A lysine stood out on the strands of this target, a T9SS type A sorting domain-containing protein from a Winogradskyella species. Its side chain offered an antibody Fv two things to recognize: a hydrocarbon stem and a charged tip. The structures and binding effects described here, however plausible, were computed and not measured.

Target: FEIVFQNNTLSTDDEIIQDNGLSIVELTDGNVQFTIKNSNLTIDTVTIFDLQGRLIYDLDGDNSIEIYNLSNLGTSAYIAKVLLSNGQTVTQKSIKK

Starting design: VH: QVQLQQSGPGLVKPSGTLSLTCAVSGASISRDYDFSWVRQSPGRGLEWIGGIFDNVLILYSPSLKSRVTMSVDQPKNQFSLHLTSVTAADTAVYYCARDSGLDSYWGQGTLVTVSS VL: DIQLTQSPSSLSVSVGDRVTITCRASQANIKTIAWYQQKPGKAPKLLLYASSNLQSGVPSRFSGSGSGTDFTLTISSLQPEDFATYYCQHGGEYYFFGGGTKVEIK

Here is the predicted structure of the unmutated complex.
Amino acid sequence: FEIVFQNNTLSTDDEIIQDNGLSIVELTDGNVQFTIKNSNLTIDTVTIFDLQGRLIYDLDGDNSIEIYNLSNLGTSAYIAKVLLSNGQTVTQKSIKK
Amino acid sequence: QVQLQQSGPGLVKPSGTLSLTCAVSGASISRDYDFSWVRQSPGRGLEWIGGIFDNVLILYSPSLKSRVTMSVDQPKNQFSLHLTSVTAADTAVYYCARDSGLDSYWGQGTLVTVSS
Amino acid sequence: DIQLTQSPSSLSVSVGDRVTITCRASQANIKTIAWYQQKPGKAPKLLLYASSNLQSGVPSRFSGSGSGTDFTLTISSLQPEDFATYYCQHGGEYYFFGGGTKVEIK
């Protein structure tokens, strides 16, 4: 699969939309925690890509907080595409240490 | 109010390139939205072509990825579709769409005919 | 790689009928789908999101449910404006649409 990144300056969102707030934090044991701040929502899937667009993980979820072992990334930047229980998708860049 | 306005030629020659543009008004292209191109052949169903996710990640349908590119023009608040090496099988109505997961906004649709 | 199989592909029905449309997913781990309505010459319109939630302005005669790999859209008493084509959709890694179900006047 081919992925093309657009690295343009992001515009400020000028429409009112619900902010579901995705937090990605690497824990001290090396696992990565994904948290959706709105606890009424749960994570359905987390899809992880490298910066070359290669699919690395396709992970299942059930909760608003999920913890995954992402050691196959090594030390690198990655992109997470998170599908929520309401059908919304949140896509975010992060770094694995 | 959010509106998506499509533009581009409705007739493309075989082997040529299909090019369409979607202008977004009433909202900025943003990280909280998914923008897609979807097509529909006459008498057939909807087919997702590709999407731009939070202006960070572009993915293409596996069946089309060798021939498709999409791009964003941030200053113009537009996103575009290019499909190369077209054949009669690419004749379809093409839609752009913005999907929030709770609501969706669609362009008016553009019939693109691939014909000599 | 997810396939969504809708059945039936078309229905011939009368005003007032109860209509049931099914969408079967190729993978059992799909939790939710969306339903779209499309009338000739128009873009698709979101009816239901997250399997059972009605979009704003959608009449209560529409409902949705899902179990395992099977999801349904039900119209409890069909109205003249409900003659249209209906699509299920899932947005995981990629977006997938069902093949559509055309609801026609008998």
């Amino acid at each position: 699969f081919e992925i093309v990144f657009q690295n343009n300056t992001l515009s400020t969102d000028d429409e009112i939309i619900q902010d579901n707030g995705l937090s990605i934090v690497e824990l001290t044991d090396g696992n990565v925690q994904f948290t959706i701040k709105n606890s009424n929502l749960t994570i359905d899937t987390v899809t992880i890509f490298d910066l070359q667009g290669r699919l690395i993980y396709d992970l299942d979820g059930d909760n608003s907080i999920e913890i995954y072992n992402l050691s196959n990334l090594g030390t690198s930047a990655y992109i997470a595409k998170v599908l929520l229980s309401n059908g919304q998708t949140v896509t975010q860049k992060s770094i694995k240490k | 109010q959010v509106q998506l306005q499509q533009s581009g030629p409705g007739l493309v020659k075989p082997s040529g390139t299909l090019s369409l543009t979607c202008a977004v008004s009433g909202a900025s292209i943003s990280r909280d939205y998914d923008f897609s191109w979807v097509r529909q052949s006459p008498g057939r169903g909807l087919e997702w072509i590709g999407g731009i996710f939070d202006n960070v990640l572009i993915l293409y349908s596996p069946s089309l990825k060798s021939r498709v590119t999409m791009s964003v023009d941030q200053p113009k608040n537009q996103f575009s579709l290019h499909l190369t090496s077209v054949t009669a099988a690419d004749t379809a109505v093409y839609y752009c769409a913005r999907d929030s997961g709770l609501d969706s906004y669609w362009g008016q649709g553009t019939l693109v005919t691939v014909s000599s | 790689d997810i396939q969504l199989t809708q059945s039936p592909s078309s229905l011939s029905v009368s005003v007032g009928d109860r209509v049931t449309i099914t969408c079967r997913a190729s993978q059992a781990n799909i939790k939710t789908i969306a339903w779209y309505q499309q009338k000739p010459g128009k873009a698709p319109k979101l009816l239901l999101y997250a399997s059972s939630n009605l979009q704003s302005g959608v009449p209560s005669r529409f409902s949705g449910s899902g179990s395992g790999t099977d999801f349904t859209l039900t119209i409890s008493s069909l109205q003249p404006e409900d003659f249209a084509t209906y699509y299920c959709q899932h947005g995981g890694e990629y977006y997938f649409f069902g093949g559509g179900t055309k609801v026609e006047i008998k």

Numbering runs sequentially along each chain, without an antibody scheme. Binder residues are marked HC (heavy chain) or LC (light chain), and unmarked residues belong to the target.

In the starting design, the first reference, HC Phe53, HC Leu57 and HC Leu59 gathered around that lysine, Lys81. HC Tyr33 and HC Arg98 engaged Glu15, while LC Lys31 paired with Asp60 and Asp62.

## Variant 1

HC Leu59→Ile + HC Arg98→Phe altered a leucine resting on Phe49 and Lys81 and an arginine salt-bridged to Glu15. Predicted binding worsened greatly. No reliable pose emerged. Phenylalanine cannot form the salt bridge, a plausible cost, although the reshaped leucine may also have mattered.

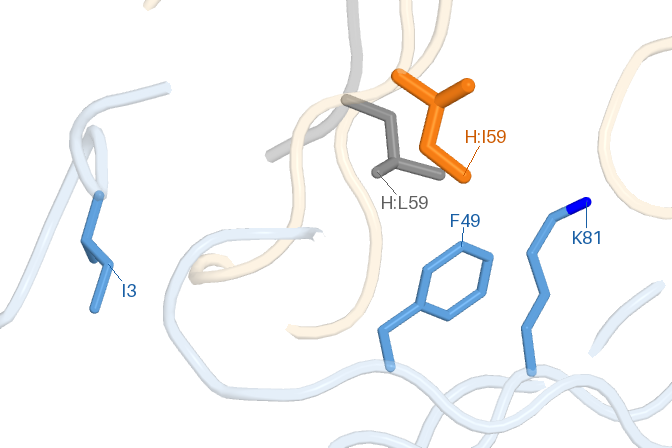
HC Leu59→Ile is shown with Phe49 and Lys81, the old side chain gray, the new one orange and target residues blue. In every panel, a dashed line is a polar contact in that particular model; the description keeps to bonds found in a majority of the models.

## Variant 2

In HC Arg31→Ser + HC Leu102→Ile + LC Gly91→Ser, the arginine had lacked a steady partner, the leucine had lain against Asn86 and Gln88, and the glycine had grazed Leu83. Carrying these swaps, the Fv was predicted to bind more strongly, and it became the reference. The pose shifted, but HC Ile102 only brushed Asn86, LC Ser91 only brushed Leu83, and HC Ser31 stayed free. These contacts did not explain the gain.

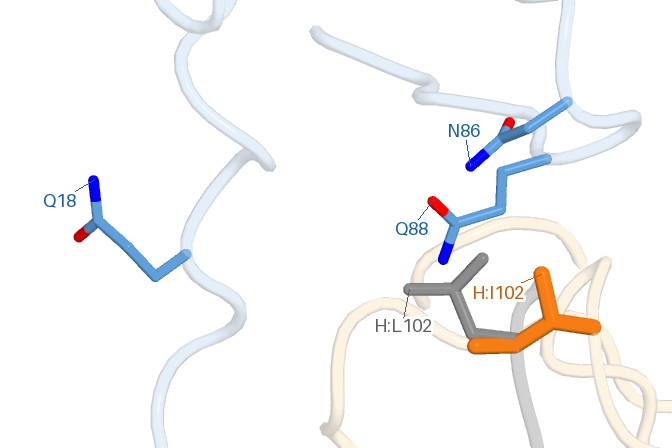
HC Leu102→Ile is shown with Gln18, Asn86 and Gln88.

## Variant 3

HC Val56→Phe + LC Thr32→Pro replaced a valine seated on Ile79 and Thr91 and a threonine skimming Asp44 and Ser85. The complex was expected to form far less readily. Its geometry was uncertain. The ring may have been too bulky, or proline may have distorted CDR-L1.

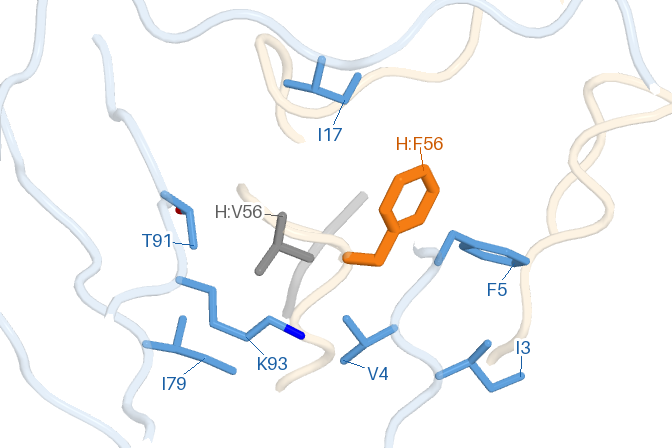
HC Val56→Phe is laid onto the earlier pose, with Ile79, Thr91 and Lys93.

## Variant 4

HC Asp54→Glu + LC Ser91→Phe changed an aspartate hydrogen-bonded to the Thr91 backbone and the serine beside Leu83. Against the reference, modelled binding was about equivalent, and neither swap was kept. In a shifted pose, HC Glu54 retained the bond and reached Val90, while LC Phe91 lightly touched Lys81, Leu83 and Thr89. Gln88 gained contact with HC Ile102 but lost a hydrogen bond to the HC Ser100 backbone, so gains and losses perhaps cancelled.

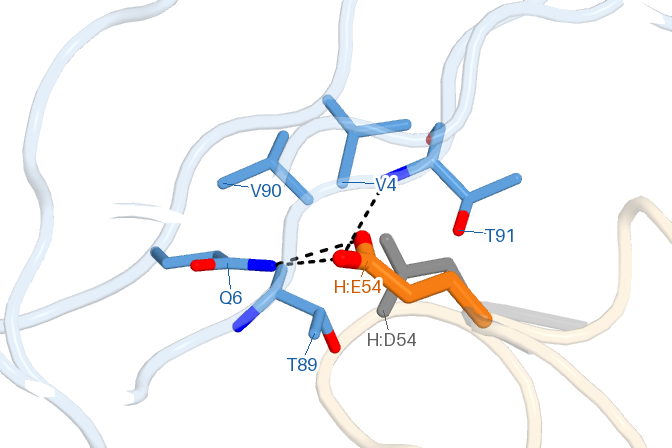
HC Asp54→Glu is shown with Val90 and Thr91, the old binder laid onto the new pose.

## Variant 5

HC Asp34→Ser + HC Asn55→Trp removed an aspartate hydrogen-bonded to Thr89 and an asparagine with no lasting contact. Computed binding worsened. Without a dependable pose, the cause stayed open: serine may have fallen short of Thr89, or tryptophan may have crowded the interface.

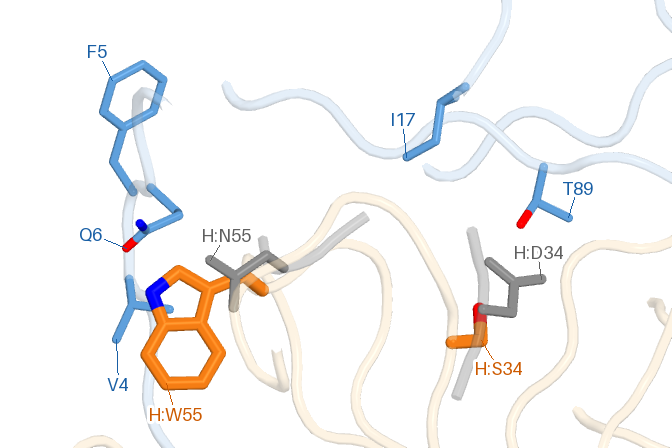
HC Asp34→Ser + HC Asn55→Trp is shown with Phe5, Ile17 and Thr89.

## Variant 6

HC Asp34→Asn + HC Phe53→Arg changed the same partner of Thr89 and the ring lying on Lys81 and Thr91. With these swaps, the Fv was predicted to be a far weaker binder. It could not be placed with confidence. Removing an acid and adding a positive charge near Lys81 plausibly caused repulsion.

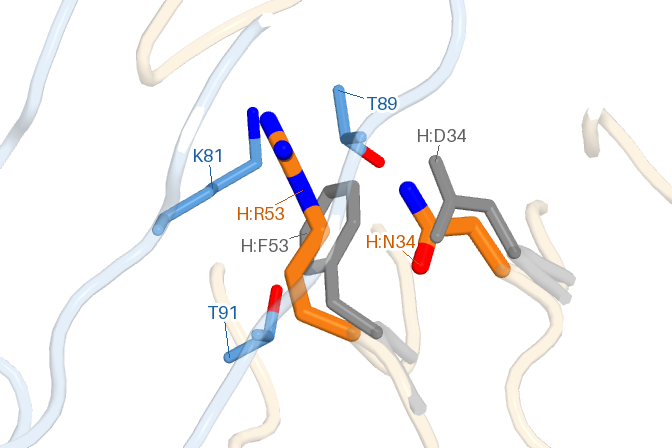
HC Asp34→Asn + HC Phe53→Arg is laid onto the earlier pose, with Lys81, Thr89 and Thr91.

## Variant 7

LC Thr32→Gln + LC Tyr94→Gly replaced the threonine that scarcely reached Asp44 and Ser85 and a tyrosine without a steady partner. The complex was expected to form more readily, and both swaps were carried forward. LC Gln32 hydrogen-bonded to Asp44 and the Leu84 backbone while lying against Leu83. As the pose shifted, LC Ser91 bonded to Lys81 and LC Glu93 escaped the like charge of Asp58, though HC Ser100 lost its bond to Gln88. Glutamine's longer reach probably helped, but its effect was not isolated.

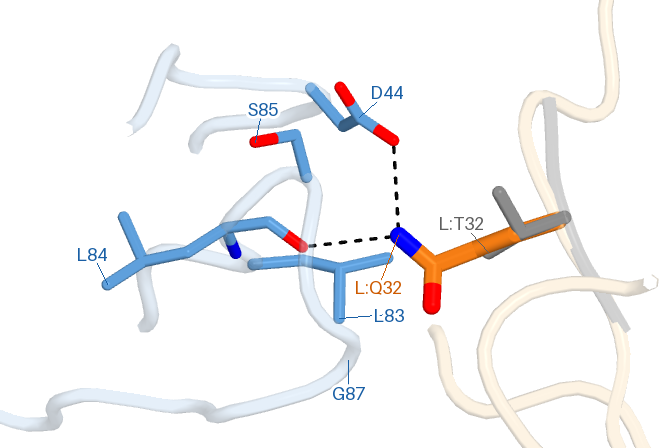
LC Thr32→Gln is shown with Asp44, Leu83 and Leu84, the old binder laid onto the new pose.

## Variant 8

HC Val56→Ile + LC Glu93→Arg changed residues that by then rested on Lys93 and Phe49, respectively. Against the reference, predicted binding was stronger, and this variant took its place. HC Ile56 settled on Ile79 and Thr91, and LC Arg93 met Thr45 and formed salt bridges with Asp58 and Asp60. Matching that acidic patch, together with the nonpolar packing, likely outweighed a lost hydrogen bond between LC Ser91 and Lys81.

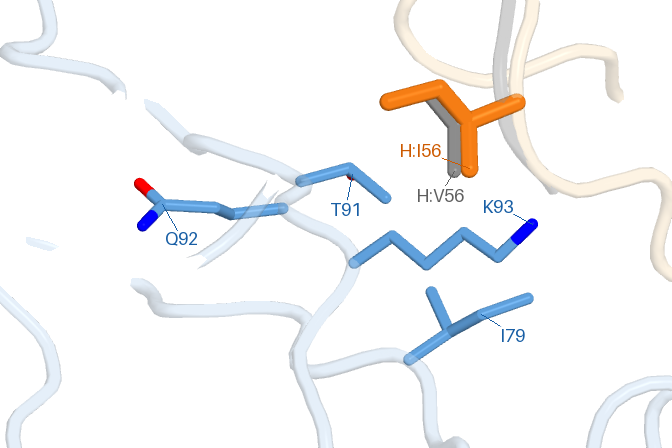
HC Val56→Ile is shown with Ile79, Thr91 and Lys93.

## Variant 9

HC Asp34→Tyr + LC Gly92→Phe put rings in place of the partner of Thr89 and a glycine grazing Thr45, Thr47, Lys81 and Leu83. Modelled binding worsened sharply. No trustworthy pose resulted. Loss of the aspartate's hydrogen bond or crowding by either ring could have been responsible.

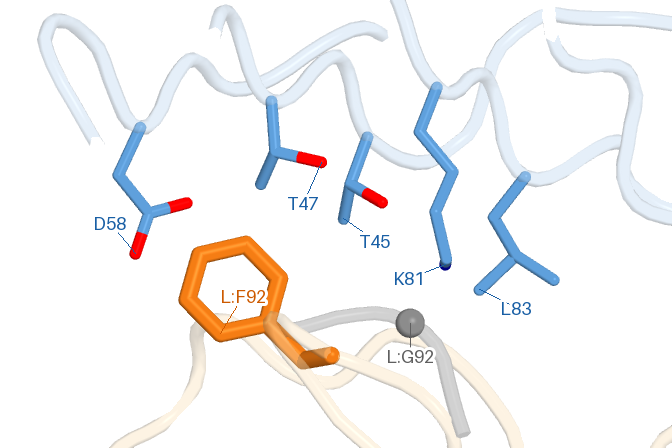
LC Gly92→Phe is laid onto the earlier pose, with Thr45, Thr47, Lys81 and Leu83.

## Variant 10

HC Asp54→Gly + LC Gly92→Ile removed the aspartate bonded to the Thr91 backbone and enlarged the same lightly engaged glycine. Carrying both, the Fv was predicted to be a stronger binder, and it became the reference. HC Gly54 hardly reached Thr91, while LC Ile92 leaned on Thr45. In the shifted pose, HC Ile56 added Gln92 and Lys93, and HC Ser100 bonded backbone to backbone with Thr89. Glycine's flexibility, the new packing or both may have improved the fit along this strand.

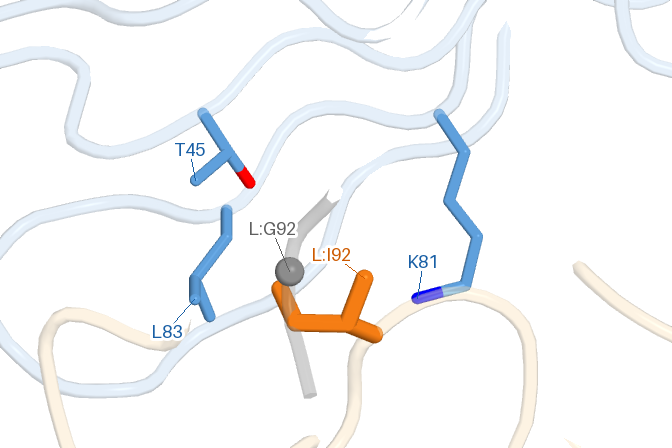
LC Gly92→Ile is shown with Thr45, Lys81 and Leu83.

## Variant 11

HC Phe53→Glu + HC Ser100→Asn changed the ring covering Lys81 and Thr91 and the serine whose backbone held Thr89. The complex was expected to form less readily. HC Asn100 kept the backbone bonds and reached Ile17, and both HC Glu53 and HC Asp34 formed salt bridges with Lys81. However, HC Asp34 released Thr89, HC Leu57 left Thr91, and the LC Ser91 backbone lost a bond to Lys81. Charge pairs, which are costly to strip of water, apparently could not replace the ring and its neighbouring contacts.

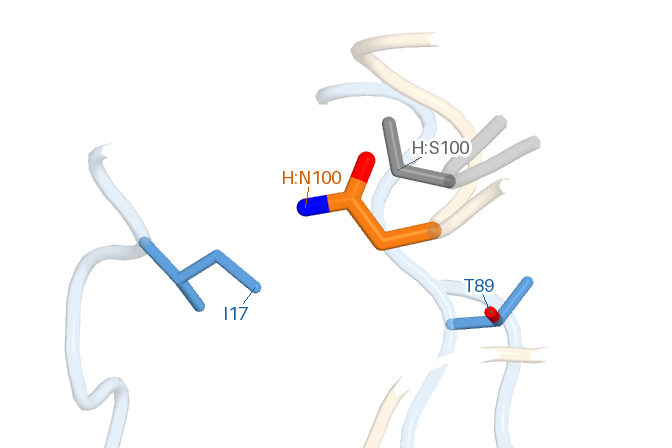
HC Ser100→Asn is shown with Ile17 and Thr89.

## Variant 12

HC Phe53→Pro + HC Asp103→Gly + LC Lys31→Ser removed the same ring, an acid close to Glu15, and a lysine engaging Asp44, Asp60 and the Gly61 backbone. Predicted binding fell steeply. No pose was reliable. Losing both aromatic packing and the Asp60 salt bridge probably exceeded any relief from repulsion at Glu15.

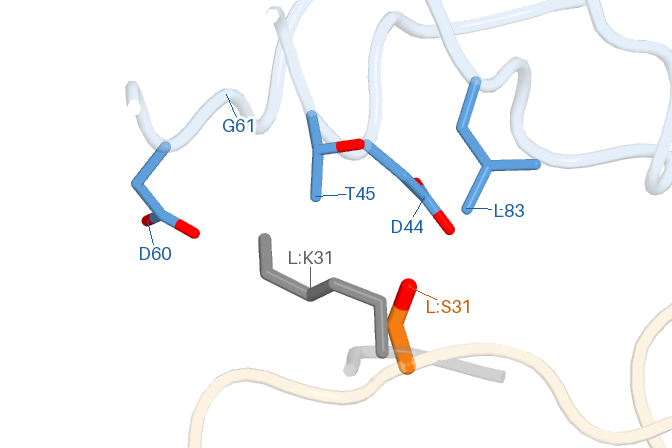
LC Lys31→Ser is laid onto the earlier pose, with Asp44, Asp60 and Gly61.

## Variant 13

HC Tyr33→Arg + LC Tyr49→His replaced two tyrosines. The first had lain on Ile17 and hydrogen-bonded to the backbone of Glu15, Ile16 and Ile17; the second, in the framework, had grazed Asn86. So altered, the Fv was predicted to bind much like the reference, which was retained. HC Arg33 found no steady partner, LC His49 still grazed Asn86, and HC Ile102 gained contact there. The bonds of HC Tyr33 seemed dispensable, or their loss was compensated.

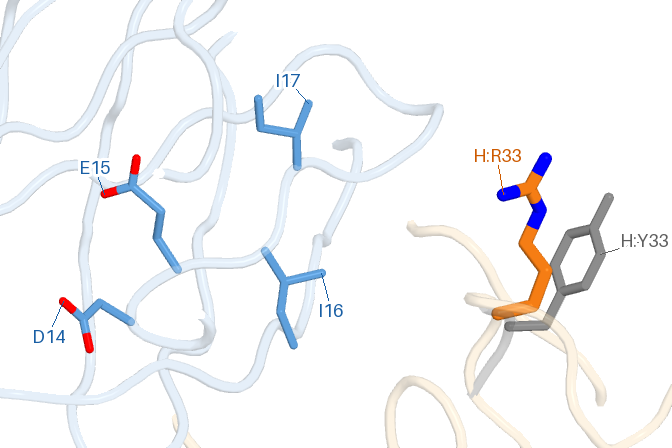
HC Tyr33→Arg is shown with Asp14, Glu15, Ile16 and Ile17.

## Variant 14

HC Tyr33→Met + LC Gln32→Ile changed that loop-binding tyrosine and the glutamine bonded to Asp44 and Leu84. The complex was computed to form less readily. HC Met33 made no lasting contact, and LC Ile32 rested on Leu83 and Ser85 without hydrogen bonds. The pose moved, pairing LC Lys31 with Asp44 but breaking the backbone pairing of HC Ser100 with Thr89. Since losing the tyrosine had been tolerated before, the missing glutamine was the likelier cause.

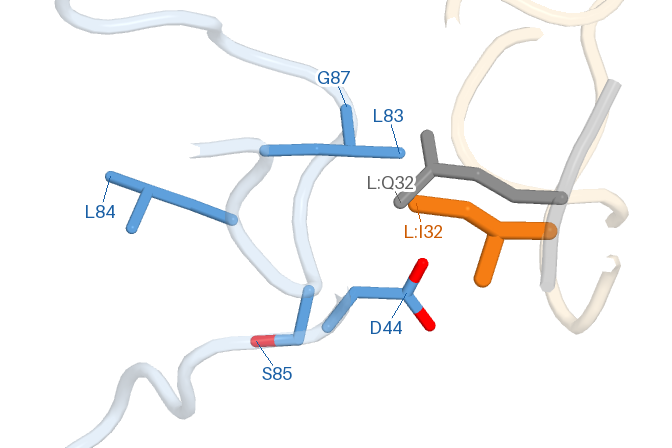
LC Gln32→Ile is shown with Asp44, Leu83, Leu84 and Ser85.

## Variant 15

LC Gln32→His + LC Ser91→Gly altered the same glutamine and a serine whose backbone bonded to Lys81. Against the reference, modelled binding was far weaker. LC His32 kept Asp44 and Leu83 but missed the Leu84 backbone, LC Gly91 still bonded to Lys81, and LC Ile92 left Thr45. These modest losses may have contributed but did not fully explain so large a decline.

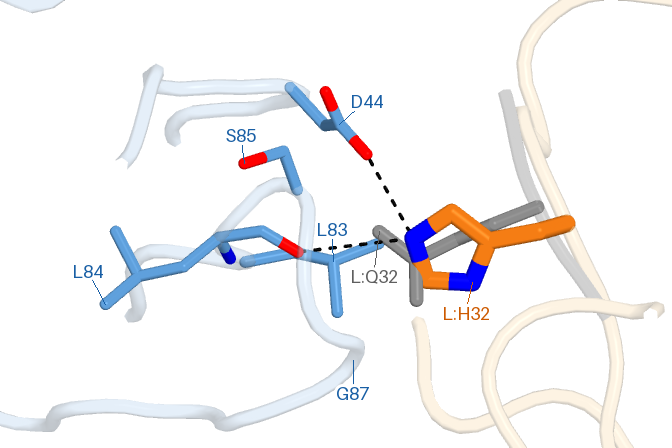
LC Gln32→His is shown with Asp44, Leu83 and Leu84.

## Variant 16

HC Asp103→Leu + LC Ser91→Tyr replaced the acid near Glu15 and the serine bonded to Lys81. Predicted binding worsened greatly. HC Leu103 had no steady contact, and LC Tyr91 lay on Leu83 without the Lys81 bond. In a shifted pose, HC Ile102 left Gly87 and Gln88, Asp60 passed from LC Lys31 to LC Arg93, and HC Tyr105 bonded to the Asp14 backbone. The rearrangement was probably costly, but bulk alone was a doubtful explanation, since an earlier design had tolerated LC Phe91.

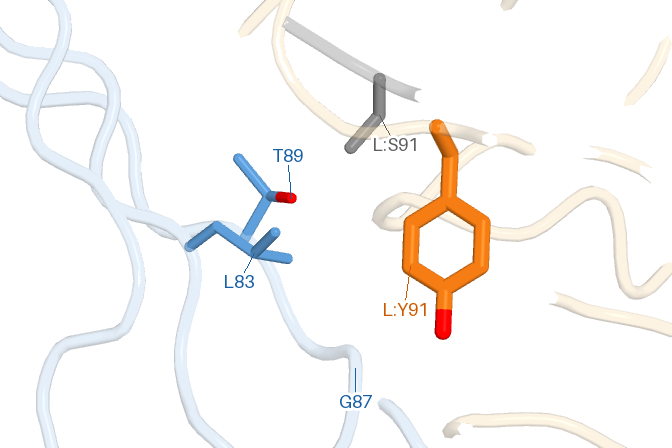
LC Ser91→Tyr is shown with Leu83, Gly87 and Thr89.

## The best design and its interface

Variant 10 was the best overall, with a confidently modelled interface and predicted binding far better than at the start. It accumulated HC Arg31→Ser + HC Asp54→Gly + HC Val56→Ile + HC Leu102→Ile + LC Thr32→Gln + LC Gly91→Ser + LC Gly92→Ile + LC Glu93→Arg + LC Tyr94→Gly.

Final design: VH: QVQLQQSGPGLVKPSGTLSLTCAVSGASISSDYDFSWVRQSPGRGLEWIGGIFGNILILYSPSLKSRVTMSVDQPKNQFSLHLTSVTAADTAVYYCARDSGIDSYWGQGTLVTVSS VL: DIQLTQSPSSLSVSVGDRVTITCRASQANIKQIAWYQQKPGKAPKLLLYASSNLQSGVPSRFSGSGSGTDFTLTISSLQPEDFATYYCQHSIRGYFFGGGTKVEIK

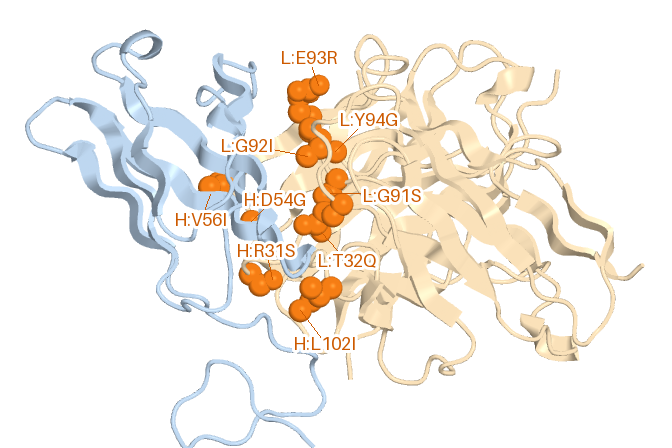
The final complex is shown with the target pale blue, the binder pale orange and side chains changed from the start as orange spheres.

Because swaps always came in groups, each preference remained an inference. The predictions favored nonpolar cover over Phe49, Ile79, Lys81 and Thr91, supplied by an aromatic HC Phe53 and aliphatic HC Ile56, HC Leu57 and HC Leu59. At Asp58 and Asp60 they favored the positive charges of LC Arg93 and LC Lys31, with LC Ile92 nearby on Thr45. They also favored well-placed hydrogen bonds: LC Gln32 spanning Asp44 and the Leu84 backbone, the LC Ser91 backbone meeting Lys81, and HC Asp34 and the HC Ser100 backbone holding Thr89.

HC positions 33 and 54 appeared more forgiving. The changes to avoid, judging by the variants predicted to bind worse, were replacing HC Asp34, trading LC Gln32 for isoleucine or histidine, and giving up the HC Phe53 ring, even for a salt bridge to Lys81.